# Recognition of an archaeal ArsR-family transcriptional regulator by a nanobody

Target, an ArsR-family transcriptional regulator from Archaea: MKVLISTIWKGSAVIQAIKLFSPNKVFFIADEPVEDIRNNSINMIKEIFPNLEYKTVPTKIYDIVGIAKSVMDIIESETGNEIIVHISEGRKTMSLGLLFGAYVKRELVSSAYYITEETNTPIQLPLVKLKLSKQKKGLLQKIDENITSISELAKKLKIKAPTVYVHMKELRDDGFLNKENKLTEIGRIILLNN

Starting nanobody, numbered sequentially along the chain: QVQLQESGGGLVQPGGSLRLSCAASGLTGSVLFMSWYRQAPGKERELVATTLGGGTFIQYADSVKGRFTISRDNAKNTVSLQMNSLKPEDTAVYYCNLYEDISDGLEKYWGQGTQVTVSS

This is the structural model for those sequences.
Amino acid sequence: MKVLISTIWKGSAVIQAIKLFSPNKVFFIADEPVEDIRNNSINMIKEIFPNLEYKTVPTKIYDIVGIAKSVMDIIESETGNEIIVHISEGRKTMSLGLLFGAYVKRELVSSAYYITEETNTPIQLPLVKLKLSKQKKGLLQKIDENITSISELAKKLKIKAPTVYVHMKELRDDGFLNKENKLTEIGRIILLNN
Amino acid sequence: QVQLQESGGGLVQPGGSLRLSCAASGLTGSVLFMSWYRQAPGKERELVATTLGGGTFIQYADSVKGRFTISRDNAKNTVSLQMNSLKPEDTAVYYCNLYEDISDGLEKYWGQGTQVTVSS
Repeated sequence: MKVLISTIWKGSAVIQAIKLFSPNKVFFIADEPVEDIRNNSINMIKEIFPNLEYKTVPTKIYDIVGIAKSVMDIIESETGNEIIVHISEGRKTMSLGLLFGAYVKRELVSSAYYITEETNTPIQLPLVKLKLSKQKKGLLQKIDENITSISELAKKLKIKAPTVYVHMKELRDDGFLNKENKLTEIGRIILLNN
Repeated sequence: QVQLQESGGGLVQPGGSLRLSCAASGLTGSVLFMSWYRQAPGKERELVATTLGGGTFIQYADSVKGRFTISRDNAKNTVSLQMNSLKPEDTAVYYCNLYEDISDGLEKYWGQGTQVTVSS
């Protein structure tokens, strides 16, 4: 079974993606609220391809973490299916949230595409695994719980204080913590993966 | 204010031809989809043919494939439906539909319809 997870705005690129990939099921990652003007694109697609299963997933267009969470939940619910991600439409932050969600669940995603407006040419996008070791993820989790003392972190995680210091530096260098040792958006996204 | 003006309907014998035309006026943006729908008495409105801007996508209902041809003139914002080999089951009110590309999404407009009757 083939599943298309797509951003949606005006629908022309989504129509080309449906024609190209012949999915059985389409998830629209849409902005919230889905007003009649924006819903017109979705309704036109449904009329053109009436025999597909459709789901509309409302998201907040600037909430990259929330978008990534929604996308990760969809990908997990469709485990075992061929999952294609498409990001040609909508706001750039929606596309980033979709891609980051796909990167966390990389092993479950078959491919990612952008379709050009000018020539309707599919461009396959790179997919990489967004991953954190169990020990660094545990450290990030404790920091999210407002445990920020190196000595207390070392005690809770059963590792030496110098190791906590090195891991915190690596988490900052890799973009999971900011300069003030607070979770970045990517830090929050990686913690959503169980 | 967007207005759709349909023309070309009428009475025709089985096997005959008609050409429907729809001209759009009052547009502020470009037209992304131009389509023809039809509704026979007692039936739901159905999509007959649609075309995406630039002509990169055209789709027909199975019941009209090979007999009907949609075309559009983007300069005049006009969509046409050439209907050949007409059958009694093609009898319906035919509606022009378009979606205007505006900054917030797509705005949908309908024509008032034109009657096509295929009868011997």

The structures here are computed, and the binding outcomes are judged from the interfaces in those predicted models, not from measurements.

## Design 1: F57L, Q59R, L106T

This design combined two mutations in CDR2, F57L and Q59R, with one in CDR3, L106T. It was predicted to bind much more weakly than the current lead, the starting nanobody, which therefore stayed in place. In the lead, F57 lay against the target's I15, K19, I48 and F49, and the side chain of Q59 hydrogen-bonded to the backbone of I48. L106 packed on K10 and S41, and its backbone hydrogen-bonded to I37 and N40. The new model did not place the nanobody reliably, so the replacement contacts cannot be read. Shrinking two hydrophobic side chains probably cost apolar contact, though the three mutations cannot be separated.

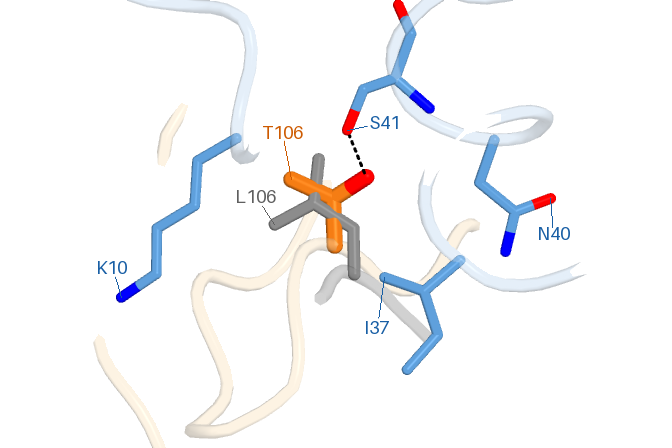
L106T near the target's K10, I37, N40 and S41, with the old side chain in gray, the new one in orange and the target's residues in blue. Throughout, dashed lines are the polar contacts of just the one model drawn; some don't hold up in repeat predictions, and the text doesn't count them.

## Design 2: F57Y, D101L

Here F57Y in CDR2 was paired with D101L in CDR3. The pair was predicted to bind much more weakly, and the starting nanobody remained the current lead. F57 had been surrounded by the target's I15, K19, I48 and F49, while D101 had formed a salt bridge with K10. Again no dependable arrangement emerged from the model. Leucine carries no charge, so it could not have kept the salt bridge with the target's lysine; whether F57Y also did harm is unresolved.

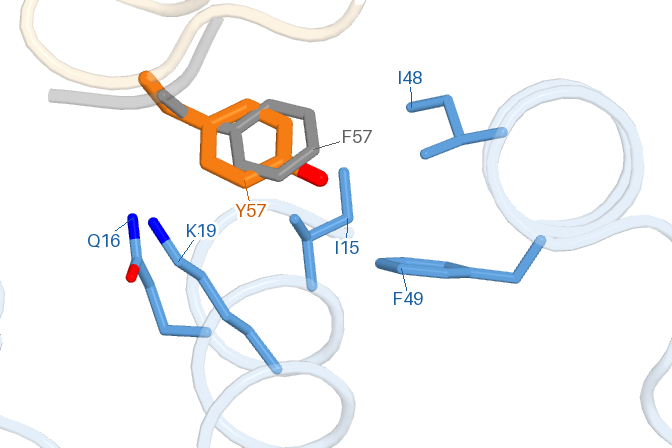
F57Y, laid onto the earlier design's pose, beside the target's I15, Q16, K19, I48 and F49.

## Design 3: L32F, G53A, S103P

Three loops changed at once: L32F in CDR1, G53A in CDR2 and S103P in CDR3. This design was predicted to bind more tightly than the starting nanobody and became the current lead. L32 had packed only on the target's K10; F32 reached K10, S12 and M44. Position 53 had no steady contact with the target before or after, and position 103 stayed at the margin of W9. Elsewhere, L106 gained contact with M44, while F33 lost I15 and T50 lost I48. The larger aromatic ring at position 32 offers a plausible reason for the gain, but the other two mutations came with it and may have contributed.

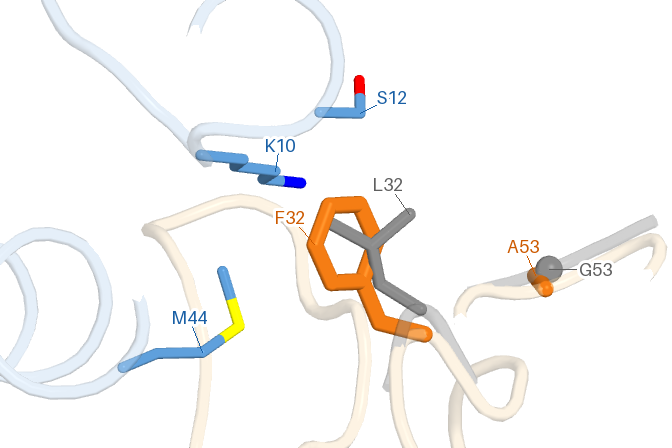
L32F and G53A, with the target's K10, S12 and M44.

## Design 4: D101S, D104E, L106T

All three mutations, D101S, D104E and L106T, fell in CDR3. The design was predicted to bind much more weakly, so the current lead was unchanged. In that lead, D101 held the target's K10 through a salt bridge, D104 came only marginally near W9 and I37, and L106 packed on K10, S41 and M44 while its backbone hydrogen-bonded to N40. The new pose was too uncertain to show what replaced these contacts. Serine is uncharged and cannot form the salt bridge with K10, which may explain part of the loss; the share due to L106T or D104E is unknown.

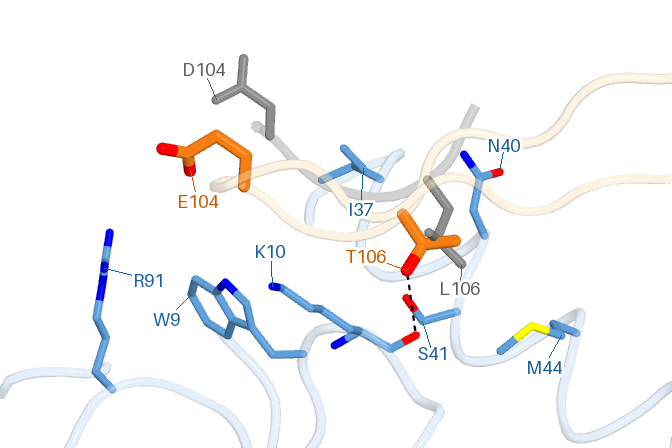
L106T and D104E, with the target's W9, K10, I37, N40, S41, M44 and R91.

## Design 5: L106V

L106V was tested alone in CDR3. It was predicted to bind more weakly, though without the collapse seen in Design 4, and the current lead stayed. V106 still packed on the target's K10, and its backbone still hydrogen-bonded to N40, whose side it now also touched. What disappeared was the packing on S41 and M44. F33 regained contact with I15, evidently without making up the difference. Valine is hydrophobic like leucine but smaller, so the likeliest reason is that it filled less of the space beside M44.

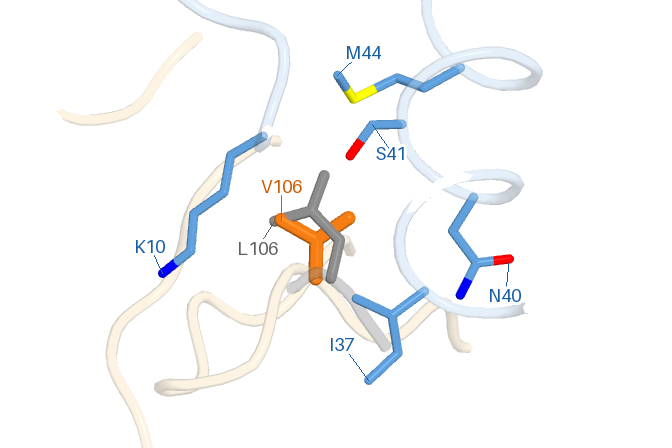
L106V, with the target's K10, I37, N40, S41 and M44.

## Design 6: Y99S, D101Q

Y99S and D101Q altered two nearby CDR3 positions. Together they were predicted to bind much more weakly, and the current lead was kept. Y99 had packed on the target's N40 and M44, and D101 had paired with K10. The model gave no trustworthy placement for the new side chains. Glutamine is polar but uncharged, so it could not replace the salt bridge with K10, while serine has no aromatic ring to lay against M44. Either loss could have mattered.

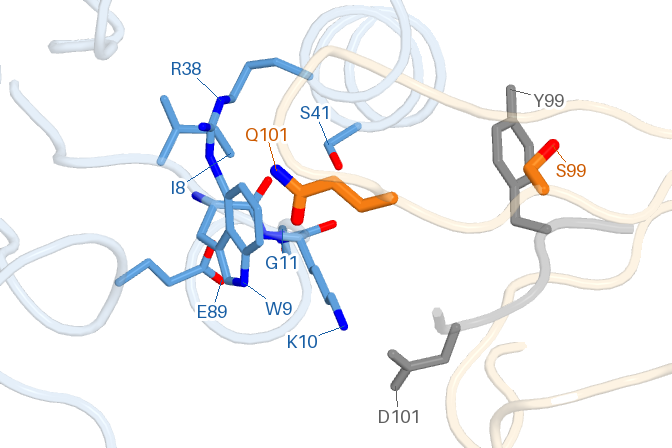
D101Q and Y99S, laid onto the earlier design's pose, near the target's I8, W9, K10, G11, R38, S41 and E89.

## Design 7: F33Y, Y99R

This design joined F33Y in CDR1 to Y99R in CDR3. It was predicted to bind much more weakly and did not displace the current lead. F33 had packed on the target's M44 and I48, and Y99 on N40 and M44, so both mutations bore on the surface around M44. The nanobody's position could not be modelled with confidence. Putting a charged arginine where an aromatic ring had met M44 is a reasonable suspect, but the hydroxyl added by F33Y cannot be excluded.

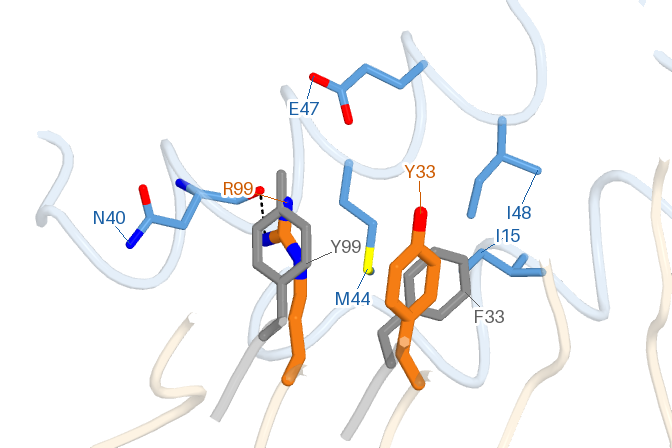
Y99R and F33Y, with the target's I15, N40, M44, E47 and I48.

## Design 8: G55S

The single mutation G55S, in CDR2, was predicted to bind more tightly, and it became the current lead. G55 had made no steady contact with the target, and S55 only grazed N120. The surrounding contacts shifted: F33 gained I15, L47 gained E47 and T50 gained M44, whereas F32 and L106 both lost M44. The mutation was isolated, so the predicted improvement belongs to it, yet so slight a contact and such a mixed rearrangement do not clearly explain why.

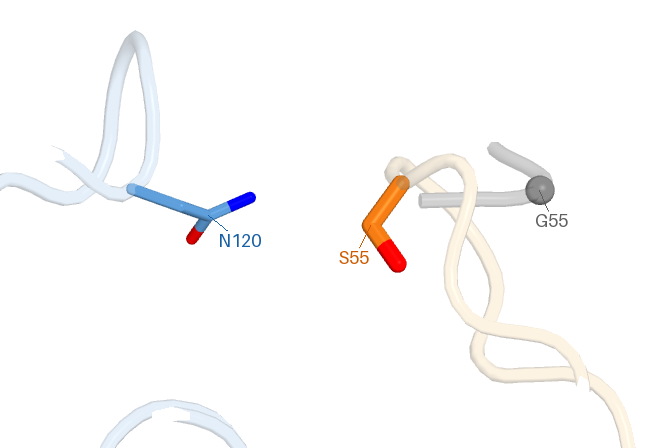
G55S near the target's N120, with the old nanobody laid onto the new pose.

## Design 9: F32M, Y99W

F32M in CDR1 was combined with Y99W in CDR3. The design was predicted to bind much more weakly, leaving the current lead in place. F32 had packed on the target's K10 and S12; M32 kept only S12. W99, by contrast, retained Y99's packing on N40 and M44. Farther away, Y37 and L47 lost their packing on E47, T50 lost M44, and L52 gained Q16. The loss of the aromatic ring at position 32 may have contributed, but these contacts do not settle which mutation did the damage.

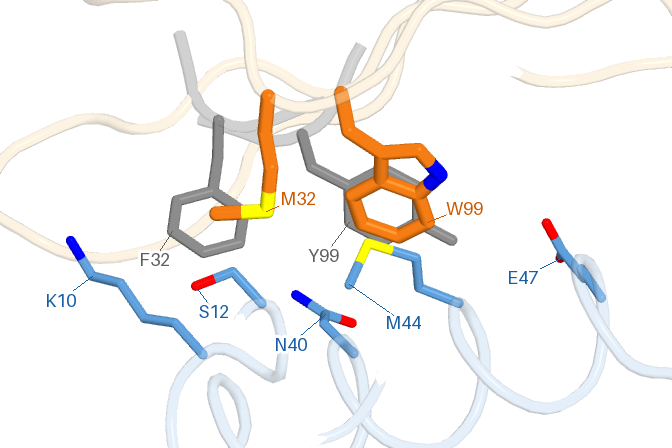
Y99W and F32M, with the target's K10, S12, N40, M44 and E47.

## Design 10: V31I

V31I lengthened a hydrophobic side chain in CDR1. Predicted binding was essentially unchanged, and the current lead was retained. Neither V31 nor I31 had a steady contact with the target. A modest increase in size at a position away from the interface would be expected to matter little.

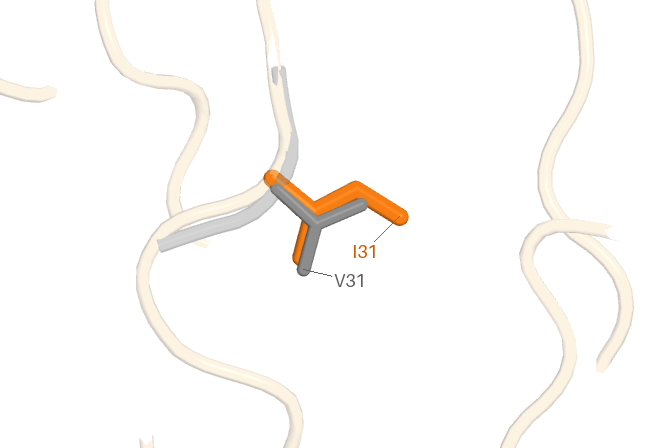
V31I, with no target residue close enough to be drawn.

## Design 11: S35E, Y99E

Two glutamates were introduced, S35E in CDR1 and Y99E in CDR3. The design was predicted to bind much more weakly, and the current lead stood. S35 had only just approached the target's M44, while Y99 had packed on both N40 and M44. The new interface could not be resolved. Both mutations brought negative charge toward the hydrophobic side chain of M44, a poor match that probably contributed, though their separate effects are unknown.

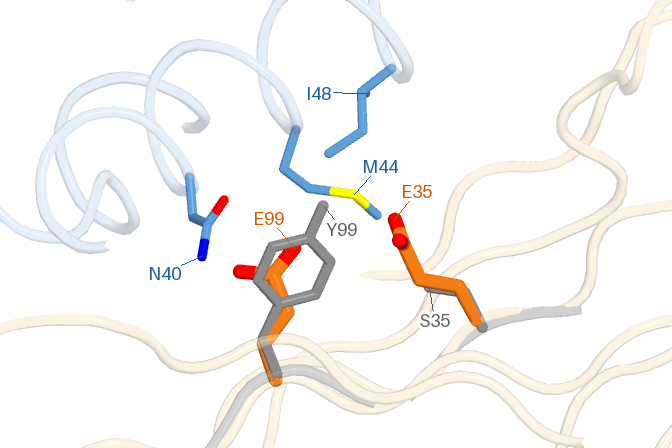
Y99E and S35E, laid onto the earlier design's pose, near the target's N40, M44 and I48.

## Design 12: F33L, K108R

F33L in CDR1 was paired with K108R in CDR3. The design was predicted to bind more tightly and became the current lead. L33 kept the target's M44 but gave up I15 and I48. K108 had made only a glancing approach to N40, whereas R108 formed a salt bridge with E47. F32 and L106 regained M44, and L52 added I15; in exchange, L47 lost E47 and T50 lost M44. The new pairing of opposite charges may have helped, but the design does not separate it from F33L.

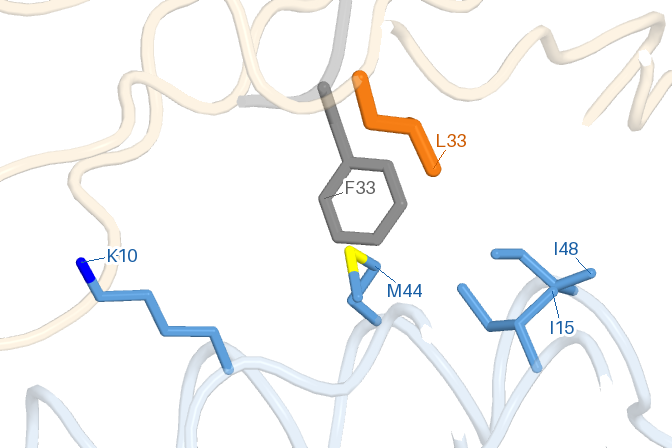
F33L, with the target's K10, I15, M44 and I48.

## Design 13: G54K

G54K placed a long, positively charged side chain in CDR2. Predicted binding was about the same, and the current lead was not replaced. Both G54 and K54 came only marginally near the target's N120. The lysine apparently found no strong partner, which would account for the lack of effect.

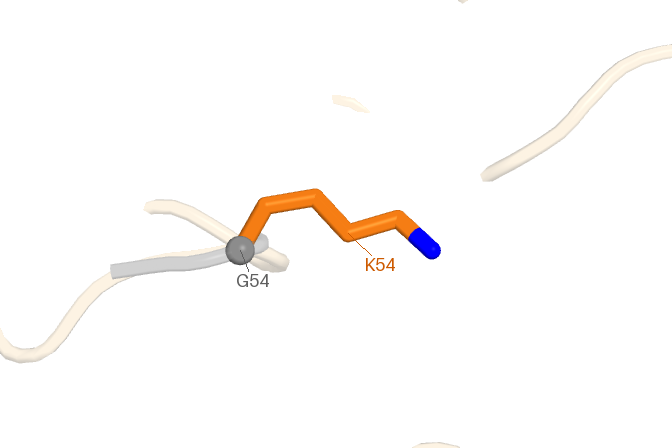
G54K, with no target residue close enough to be drawn.

## Design 14: I102A, L106Y

Both mutations, I102A and L106Y, were in CDR3. They were predicted to bind much more weakly, and the current lead remained. A102 preserved the backbone hydrogen bond to the target's K10. Y106 still packed on K10 and M44 but lost S41 and the backbone hydrogen bond to N40. Contacts also loosened in the other loops: F32 lost K10, L33 lost M44 and L52 lost S12. Tyrosine is bulkier and more polar than leucine and may have fitted poorly here, although I102A could share the blame.

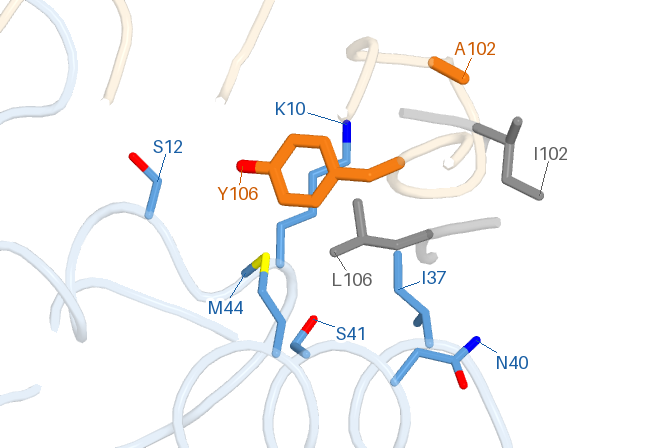
L106Y and I102A, with the target's K10, S12, I37, N40, S41 and M44.

## Design 15: D101P

D101P was made alone in CDR3. It was predicted to bind more weakly, so the current lead was kept. P101 still packed on the target's K10, but the salt bridge was gone. Since contact with the lysine survived, the missing negative charge is the most direct explanation.

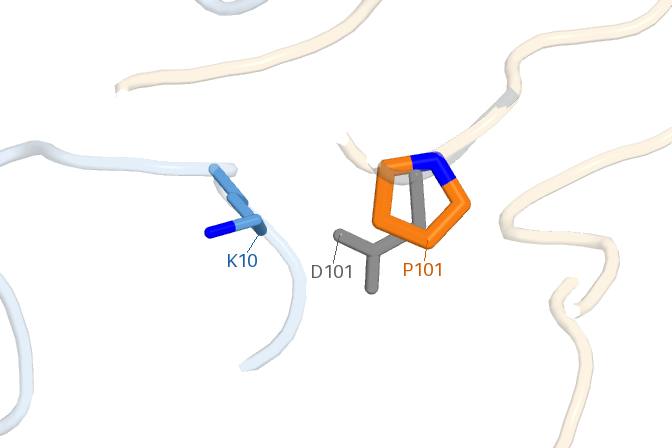
D101P beside the target's K10.

## Design 16: R108P

R108P removed the arginine introduced in CDR3. Predicted binding was about the same, and the current lead did not change. The salt bridge with the target's E47 vanished, while P108 packed on N40. The side chain of Q59 also hydrogen-bonded to the backbone of I48 and touched F49, though it no longer packed on I48. These new contacts may have offset the lost charge pair.

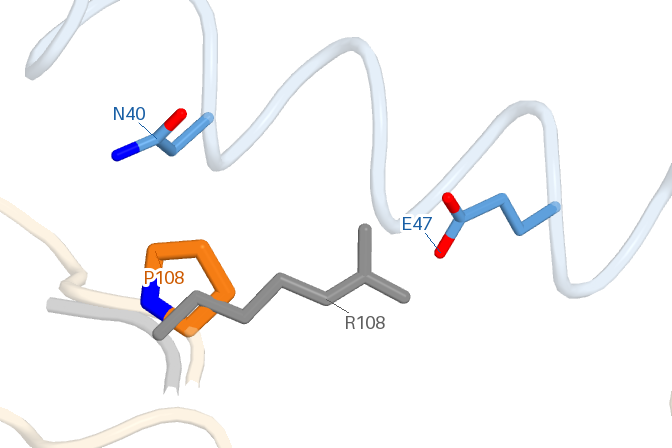
R108P, with the target's N40 and E47.

## The resulting nanobody

The best design overall was Design 12, which carries L32F, F33L, G53A, G55S, S103P and K108R. It is predicted to bind far more tightly than the starting nanobody.

Final nanobody: QVQLQESGGGLVQPGGSLRLSCAASGLTGSVFLMSWYRQAPGKERELVATTLAGSTFIQYADSVKGRFTISRDNAKNTVSLQMNSLKPEDTAVYYCNLYEDIPDGLERYWGQGTQVTVSS

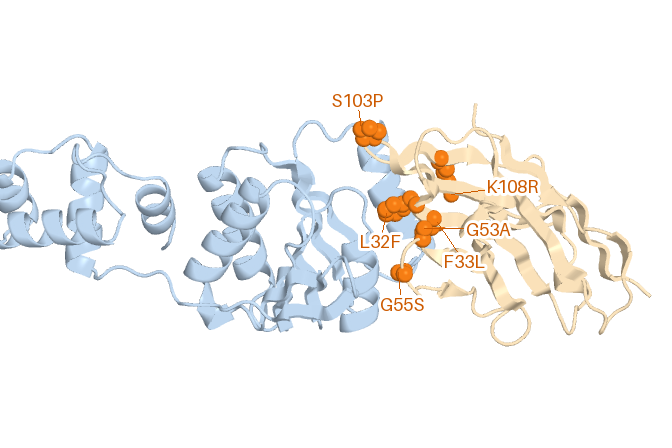
The whole final complex, with the target in pale blue, the nanobody in pale orange and the side chains that differ from the start as orange spheres.

## What this target wants from a binder

The predictions favor a binder that meets the target's K10 with negative charge and covers the surface around M44 and I48 with hydrophobic side chains. D101 is the clearest charged position: D101P alone weakened predicted binding, and every design that replaced this aspartate fared worse. L106 is the clearest hydrophobic one. Valine alone was weaker, and the designs with threonine or tyrosine also failed, though in company with other mutations.

The evidence elsewhere is less direct. An aromatic residue at position 32 and tyrosine at position 99 look favorable, but neither was tested in isolation. Even tryptophan at 99, which kept tyrosine's contacts, appeared in a failed design. F57 is best retained, since both designs that changed it did poorly. Position 33 accepted leucine within an improved design. Serine at position 55 is supported by a mutation made alone, even though its contacts do not explain the benefit.

Arginine at position 108 can pair with the target's E47, but proline did about as well, so that salt bridge seems dispensable. Positions 31 and 54 offered little leverage. The predictions advise against giving up the negative charge facing K10, trimming L106, or placing charge at position 99 against M44.